Our target is the plasmid maintenance system killer protein from Arcicella: MIVEFISEELLNLYVGNQKGKPKFQESVLRQYRKVIDLMLSVESIADLRQFKSLNLHALERELVGKFAVRVNMKYRIVFSLIEDEIQIEGILVEDLTDYH

Our starting binder is an antibody Fv: VH: DVQLQESGPSLVKPSQTLSLTCSVTGDSISSLELSWIRKFPGNRLEYMGYVDSYGEAYYNPSLKSRISITRDTSKNQYYLDLNSVTTEDTATYYCANRYGRYWGQGTLVTVSA VL: DIVLTQSPATLSVTPGNSVSLSCRASQSIFNNLHWYQQKSHESPRLLIKYTSKLESGIPSRFSGSGSGTDFTLSINSVETEDFGMYFCQQRFIIQVTFGGGTKLEIK

Folding the sequences together gives this model.
């Protein structure tokens, strides 16, 4: 599935080319990269929903229209959908953030 | 199908605000993500920014202090405001959907004293 | 910023011959590379999305290939209507950038 990143920082976390002071422990980054790799490998959001450990769910309030998947007990990936008129083509990665 | 058309002044004086409108006809624009792109003399394209289907705008960092992209969904219109223009802002301005399938015809804006 | 470098700047070709246009990214963008054509006095026209996916209504003589940092637009048997500017674009990150363009002209 298509994956895009809202910032160069989020891309650099995936490719391992971080700049400045590390924000995340390596175990978090390793899981972040695994989840992005999974997003790239599946054909649709429906395929991604089948991975129960990701806890894929829609967000509410100021984040209505966005989704989250679990990285670990503390962190999640926030994303939105890439849509071409009639079909969901991919995911726009928007944040790697803690719960709450 | 979606159709896009730019409108606004063709001449703007330095230090003023360049204001353009993109009018959308065809499908509902509530799901449309609308971008502004400009083409300079010499054929260089610059992506200026876009507004998403929720009304959030995202800007080219080089323009972030001067640019505003907004919409009025009741009028099927999108707006570009570029403040404090100079002669270097002379370009053909396009509106397009974010994914590049639909483009307006473009409008030449000249910034001249 | 992700910089896209297109080469050559100008490519002269006789109609009927095949050509390839190059776009190189300053860092990996995986497959997030899109190709546009712009003829004189016209708006840009999307040809290829995501490296190799032909846009609806685009002739099959256009094709795209590559990955990571090196991408190619190929035109098999150039037709007279194909002359004009060609731009690559990435939107792998929010700061969308275009290449500098390749002018395809008649030899």
């Amino acid at each position: 599935m298509i994956v895009e990143f809202i910032s160069e920082e989020l891309l650099n976390l995936y490719v391992g080319n971080q700049k400045g002071k590390p924000k995340f422990q390596e175990s978090v980054l390793r899981q972040y990269r695994k989840v992005i790799d999974l997003m790239l490998s599946v054909e649709s959001i429906a395929d991604l929903r089948q991975f129960k450990s990701l806890n894929l769910h829609a967000l509410e309030r100021e984040l209505v229209g966005k989704f989250a998947v679990r990285v670990n007990m503390k962190y999640r990936i926030v994303f939105s959908l890439i849509e071409d008129e009639i079909q969901i083509e991919g995911i726009l990665v928007e944040d790697l953030t803690d719960y709450h | 199908d979606v159709q896009l058309q730019e409108s606004g002044p063709s001449l703007v004086k330095p230090s003023q605000t360049l204001s353009l409108t993109c009018s959308v006809t065809g499908d509902s624009i509530s799901s449309l993500e609308l971008s502004w792109i400009r083409k300079f003399p010499g054929n260089r394209l610059e992506y200026m920014g876009y507004v998403d289907s929720y009304g959030e705008a995202y800007y080219n960092p080089s323009l972030k202090s001067r640019i505003s992209i907004t919409r009025d969904t009741s009028k099927n219109q999108y707006y570009l405001d570029l403040n404090s223009v100079t002669t270097e802002d002379t370009a053909t301005y396009y509106c397009a959907n974010r994914y590049g399938r639909y483009w307006g015809q473009g409008t030449l804006v000249t910034v001249s004293a | 910023d992700i910089v896209l470098t297109q080469s050559p700047a100008t490519l002269s070709v006789t109609p009927g011959n095949s050509v390839s246009l190059s776009c190189r990214a300053s860092q990996s963008i995986f497959n997030n590379l899109h190709w546009y054509q712009q003829k004189s006095h016209e708006s840009p026209r999307l040809l290829i999305k995501y490296t190799s996916k032909l846009e609806s209504g685009i002739p099959s003589r256009f094709s795209g290939s590559g990955s990571g940092t090196d991408f190619t637009l190929s035109i098999n048997s150039v037709e007279t209507e194909d002359f004009g500017m060609y731009f690559c674009q990435q939107r792998f990150i929010i700061q969308v950038t275009f290449g500098g363009g390749t002018k395809l002209e008649i030899k």

The site centres on the target's strand around Glu4 and Phe5, flanked by a helix carrying Leu11 and Tyr14 and an acidic stretch from Glu83 to Glu85. Numbering is sequential along each chain. All structures and outcomes here are computed, not measured. Each step is compared with the parent, the best design so far.

## Step 1

We begin with heavy-chain Arg101→Gly/Tyr102→Arg and light-chain Phe92→Tyr/Ile93→Thr. The original heavy-chain pair engages target Asp84 and Glu85, while the light-chain pair covers the patch around target Phe5 and Leu11.

These mutations are predicted to be very detrimental to binding. No reliable pose emerges, so we cannot assign blame, and we keep the parent.

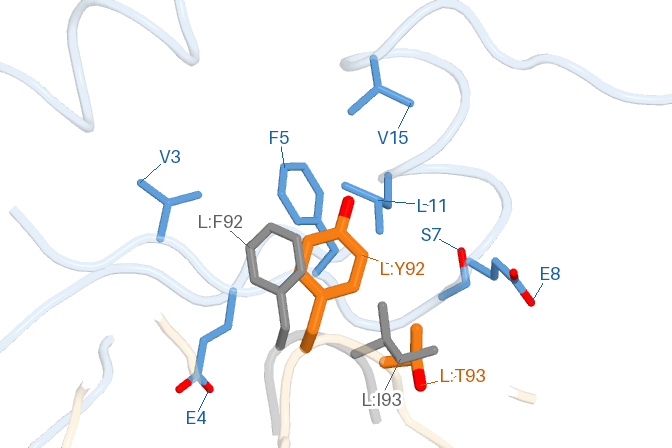
Light-chain Phe92→Tyr/Ile93→Thr is overlaid on the parent's pose, with old side chains gray, new ones orange and target residues, including Phe5 and Leu11, blue. These views use one predicted model apiece and draw its polar contacts as dashes; the description keeps to bonds found in a majority of the models.

## Step 2

Light-chain Asn31 only grazes target Ile2. Introduce Asn31→Asp and you get essentially no shift in predicted binding. Aspartate stays just as peripheral, which probably explains why. We leave it behind.

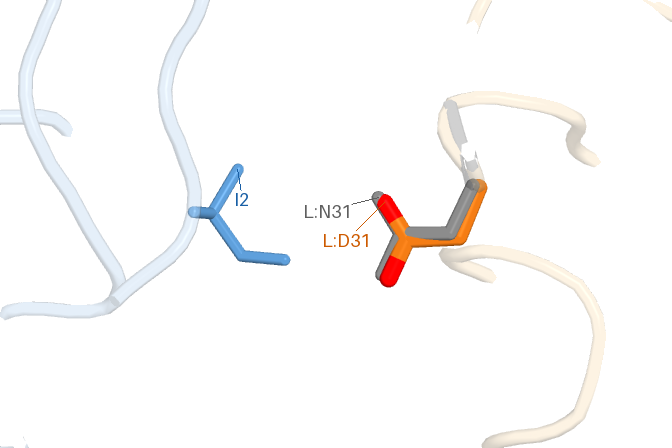
Light-chain Asn31→Asp is shown with target Ile2.

## Step 3

Next come heavy-chain Tyr99→Ala/Arg101→His/Tyr102→Leu and light-chain Arg91→Met. The original heavy-chain trio contacts target Ile82, Asp84 and Glu85, and the light-chain arginine forms a salt bridge with target Glu4.

After these mutations, the binder is expected to bind about as before, and the parent stays. Both arginines' salt bridges disappear, but the alanine meets target Asp84 and heavy-chain Glu56 pairs with target Lys66. Gains may offset losses.

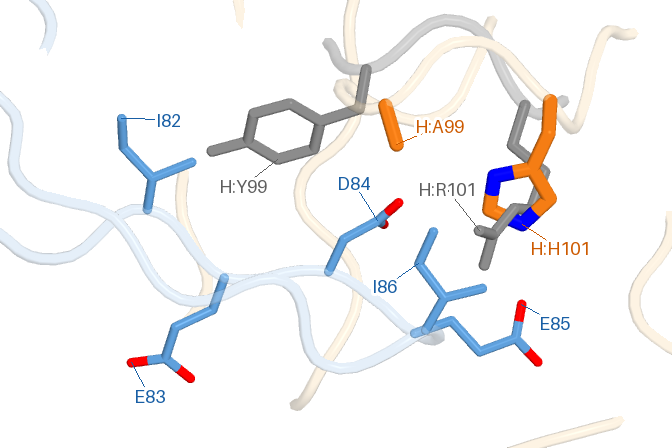
Heavy-chain Tyr99→Ala/Arg101→His is shown with target Ile82 through Ile86.

## Step 4

Now consider light-chain Phe92→Ile. The phenylalanine rests against target Phe5 and Leu11, and its backbone hydrogen-bonds to that of Phe5.

The predicted binding outcome is a large gain, giving us a new parent. Isoleucine keeps those contacts, and light-chain Phe30 now reaches target Phe5, although light-chain Lys49 loses its salt bridges. The smaller, branched side chain may fit this hydrophobic patch more snugly.

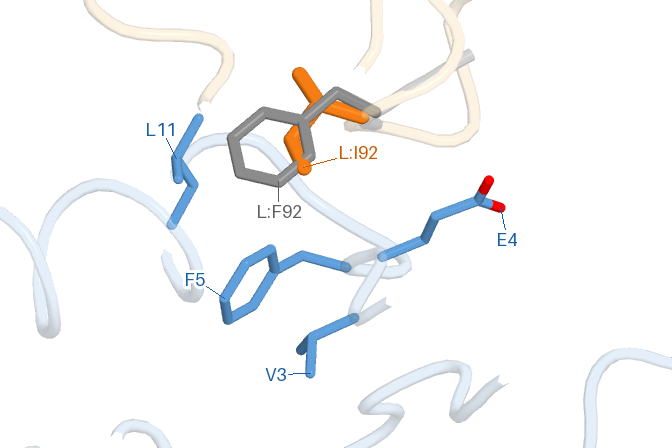
Light-chain Phe92→Ile is shown with target Phe5 and Leu11.

## Step 5

Light-chain Asn32→Arg/Ile93→Pro replaces an asparagine hydrogen-bonded to target Glu4 and an isoleucine lying against target Ser7, Glu8 and Leu11.

With both in place, the binder is predicted to fall far short of the parent. It finds no dependable pose. Arginine might crowd the strand, or proline might distort the binder's loop.

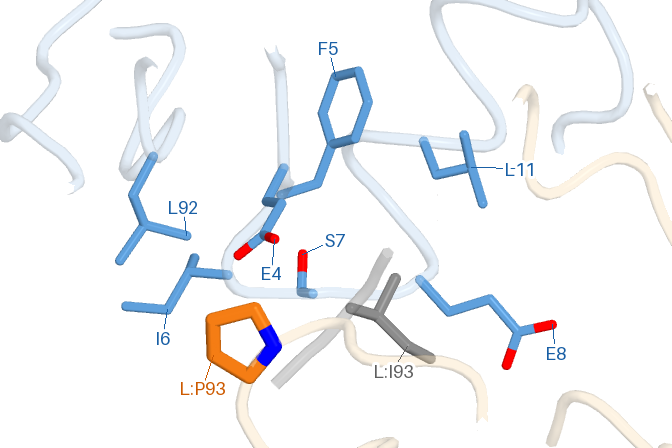
Light-chain Ile93→Pro is overlaid on the parent's pose near target Ser7, Glu8 and Leu11.

## Step 6

Take heavy-chain Arg101→Thr with light-chain Asn32→Trp. In the parent, the arginine pairs with target Glu85 and the asparagine with target Glu4.

This combination is expected to harm binding severely. The pose shifts: tryptophan lies against target Phe5 and Leu40, displacing light-chain Phe30's contacts there, while threonine merely brushes target Asp84. Added bulk and lost polar contacts could both contribute.

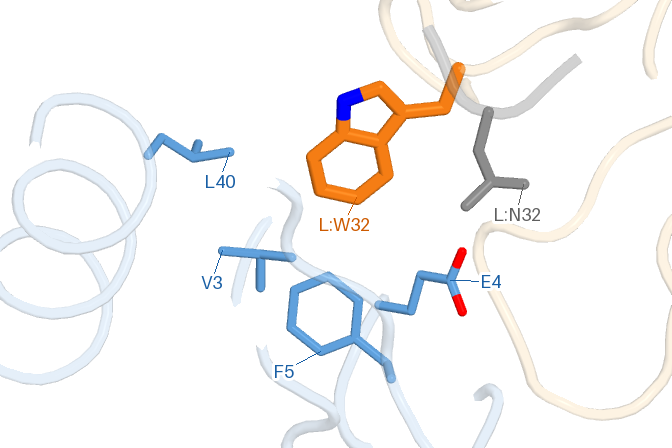
Light-chain Asn32→Trp is shown with target Glu4, Phe5 and Leu40.

## Step 7

Here we try heavy-chain Asn97→Lys/Arg101→Lys and light-chain Asn32→Lys/Arg91→Tyr. The heavy-chain asparagine has no stable contact, the heavy-chain arginine meets target Glu85, and both light-chain residues hold target Glu4.

Make these changes and you get a steep decline in predicted binding. The pose is too uncertain to reveal why, though crowding around target Glu4 is plausible.

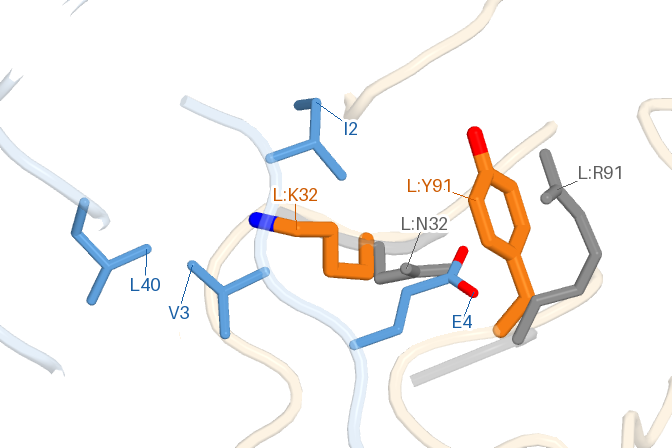
Light-chain Asn32→Lys/Arg91→Tyr is shown with target Ile2, Val3 and Glu4.

## Step 8

Now come heavy-chain Tyr102→Lys and light-chain Asn32→Arg/Ile93→Arg/Ile94→Val. The tyrosine skims target Glu85, the asparagine bonds to target Glu4, and the isoleucines line target Phe5 through Glu8.

Afterwards, the binder is predicted to bind far more loosely, with no trustworthy pose. Burying long, charged side chains may be costly, but no mutation is tested alone.

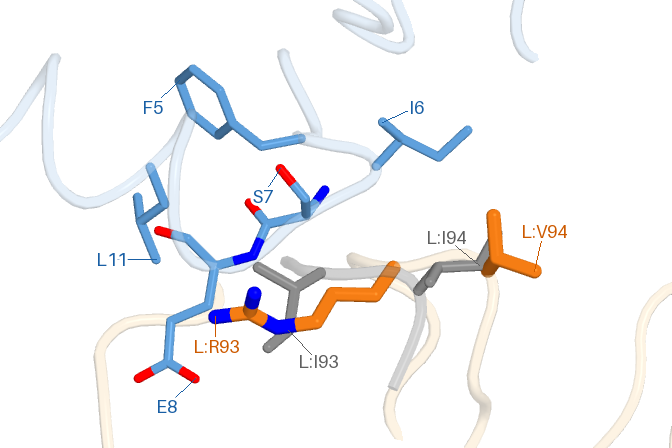
Light-chain Ile93→Arg/Ile94→Val is shown with target Phe5 through Glu8 and Leu11.

## Step 9

Heavy-chain Arg98→Asp and light-chain Asn32→Asp change a salt-bridge partner and a hydrogen-bond partner of target Glu4.

Against the parent, the computed outcome is a large loss of binding. We have no clear pose, but repulsion between the aspartates and that glutamate is a reasonable inference.

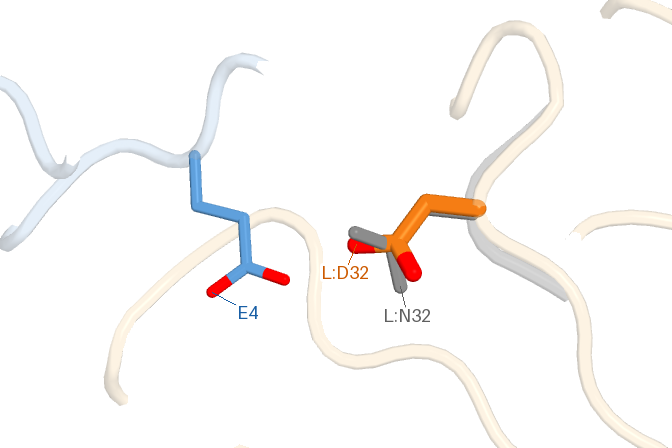
Light-chain Asn32→Asp is overlaid on the parent's pose beside target Glu4.

## Step 10

Our parent still carries only light-chain Phe92→Ile. We add light-chain Asn32→Ser/Arg91→Ser, replacing residues that hold target Glu4 by a hydrogen bond and a salt bridge.

With these in place, the binder is expected to outbind the parent, and we carry both forward. Each serine hydrogen-bonds to target Glu4, and light-chain Ile92 now presses against it, although heavy-chain Arg98 loses its salt bridge there. Small hydroxyl side chains may let the glutamate settle closer.

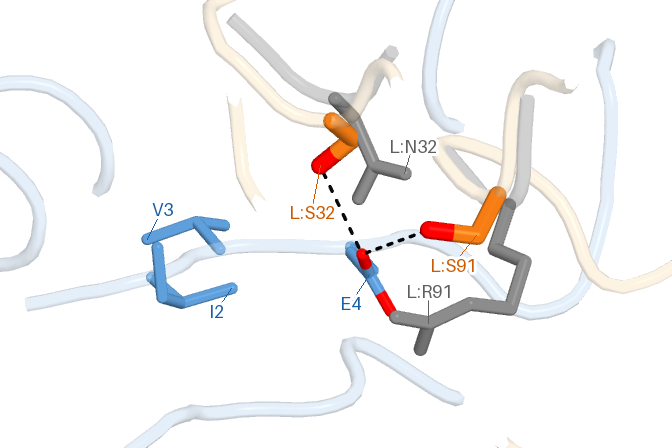
Light-chain Asn32→Ser/Arg91→Ser is shown with target Ile2, Val3 and Glu4.

## Step 11

Light-chain Ser91→Ala changes one of those hydrogen-bond partners of target Glu4.

This mutation is predicted to be very detrimental to binding, so serine stays. Alanine hardly reaches the glutamate, and light-chain Ser32 loses its packing there. The hydroxyl seems important in this parent. Nonpolar methionine was tolerated in step 3, perhaps because heavy-chain Arg98 still paired with the glutamate.

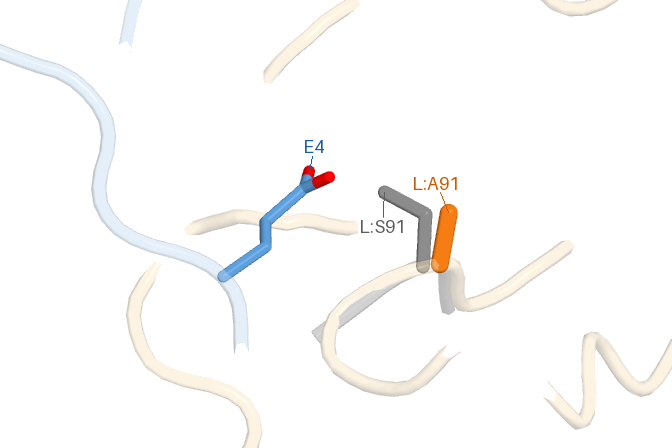
Light-chain Ser91→Ala is shown with target Glu4.

## Step 12

Heavy-chain Tyr99 now only brushes target Ile82 and Glu83. Introduce Tyr99→Arg and predicted binding hardly moves, so the parent stands. Arginine makes a salt bridge with target Glu4, and the contacts don't explain why that earns nothing.

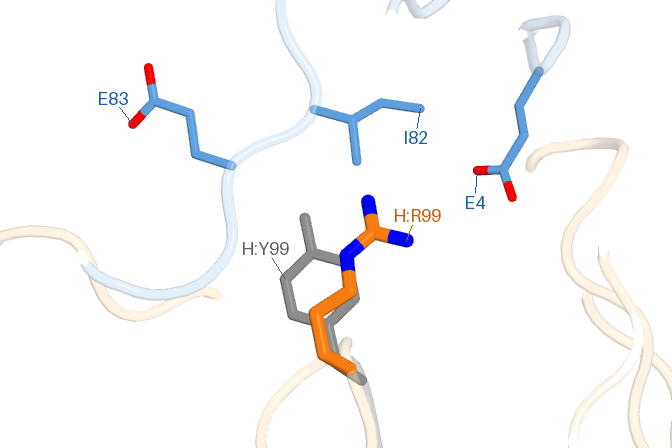
Heavy-chain Tyr99→Arg is shown with target Glu4, Ile82 and Glu83.

## Step 13

We turn to heavy-chain Tyr58→His and light-chain Ser91→Arg/Ile93→Thr/Ile94→Val. The tyrosine touches target Ile6, the serine bonds to target Glu4, and the isoleucines cover target Phe5 through Glu8 and Leu11.

After these mutations, the binder is predicted to bind more loosely, and we drop them. Arginine restores its salt bridge, histidine and valine retain contact with target Ile6, and threonine trades target Glu8 for Phe5. Losing the serine or trimming hydrophobic surface could be responsible.

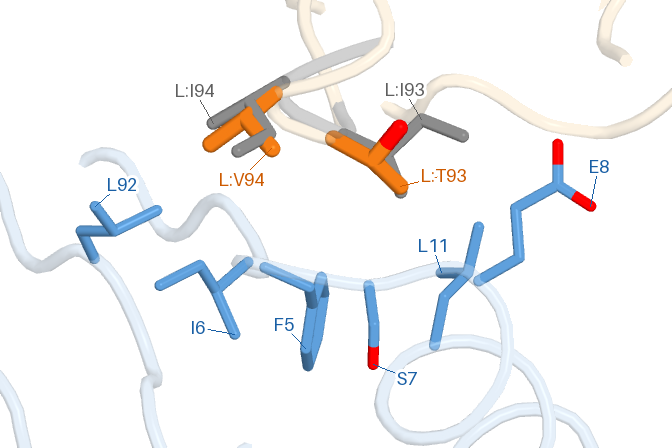
Light-chain Ile93→Thr/Ile94→Val is shown with target Phe5 through Glu8 and Leu11.

## Step 14

Consider heavy-chain Ser53→Lys with light-chain Phe30→Leu/Ile94→Ser/Gln95→Asn. The original serine and glutamine lack lasting contacts. The phenylalanine touches target Phe5, Leu11, Tyr14 and Leu40, while the isoleucine meets target Ile6 and the Phe5 backbone.

The predicted binding outcome is a gain, and this becomes the parent. Lysine pairs with target Glu83 and bonds to the target's Leu81 backbone. The new serine hydrogen-bonds to the backbone of target Ile6, leucine keeps only target Tyr14, and asparagine stays unengaged. New polar contacts may outweigh lost packing, though we cannot credit any one mutation.

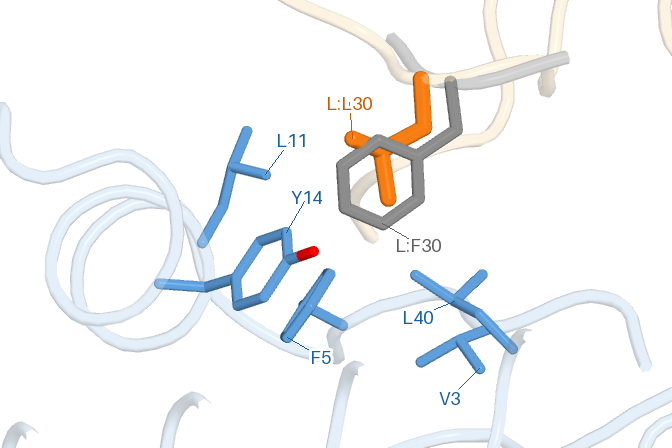
Light-chain Phe30→Leu is shown with target Phe5, Leu11, Tyr14 and Leu40.

## Step 15

Light-chain Tyr50→Phe alters a ring resting on target Ile2.

With it in place, the binder is predicted to roughly match the parent, which we keep. Phenylalanine preserves that contact and also touches target Glu89, suggesting the hydroxyl is dispensable.

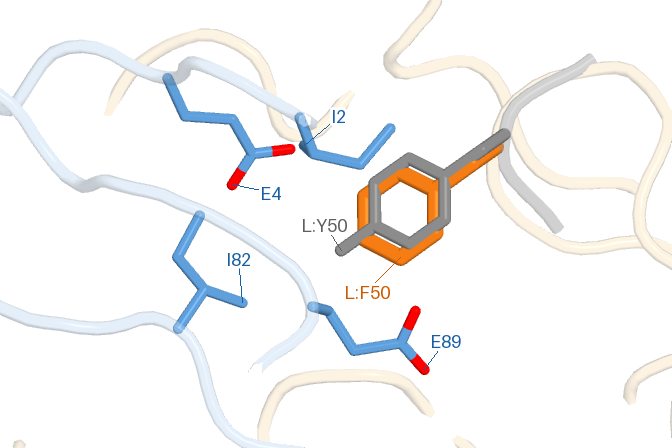
Light-chain Tyr50→Phe is shown with target Ile2 and Glu89.

## What the target wants

The best design comes from step 14: VH: DVQLQESGPSLVKPSQTLSLTCSVTGDSISSLELSWIRKFPGNRLEYMGYVDKYGEAYYNPSLKSRISITRDTSKNQYYLDLNSVTTEDTATYYCANRYGRYWGQGTLVTVSA VL: DIVLTQSPATLSVTPGNSVSLSCRASQSILNSLHWYQQKSHESPRLLIKYTSKLESGIPSRFSGSGSGTDFTLSINSVETEDFGMYFCQQSIISNVTFGGGTKLEIK

It carries heavy-chain Ser53→Lys and light-chain Phe30→Leu/Asn32→Ser/Arg91→Ser/Phe92→Ile/Ile94→Ser/Gln95→Asn. Its interface is confidently modelled, and its predicted binding is far better than at the start.

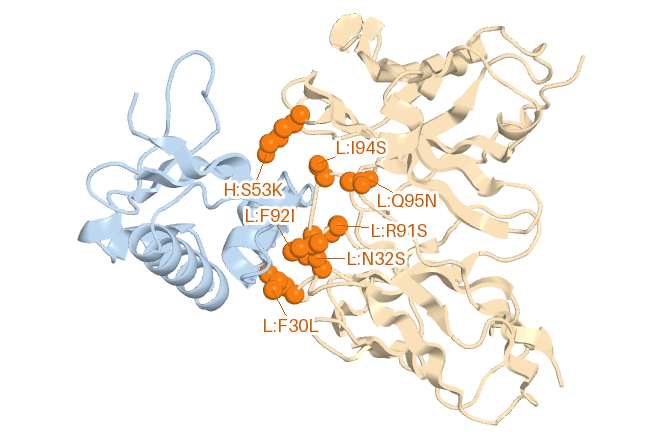
The final complex shows the target in pale blue, the binder in pale orange and mutated side chains as orange spheres.

The predictions favor a light-chain loop that pairs with the backbone of target Phe5 and Ile6, with isoleucines at light-chain positions 92 and 93 against target Leu11. Around target Glu4, they favor small hydrogen-bond donors at light-chain positions 32 and 91. The clearest single-mutation evidence supports light-chain Ile92 and Ser91. Heavy-chain Lys53, facing the acidic stretch, and light-chain Ser94 are favored as part of a group.

The predictions argue against removing the hydroxyl from light-chain Ser91 and, though tested only in combinations, against bulky or charged residues at light-chain position 32 or replacing light-chain Ile93. At this site, close fit appears to count for more than an extra salt bridge.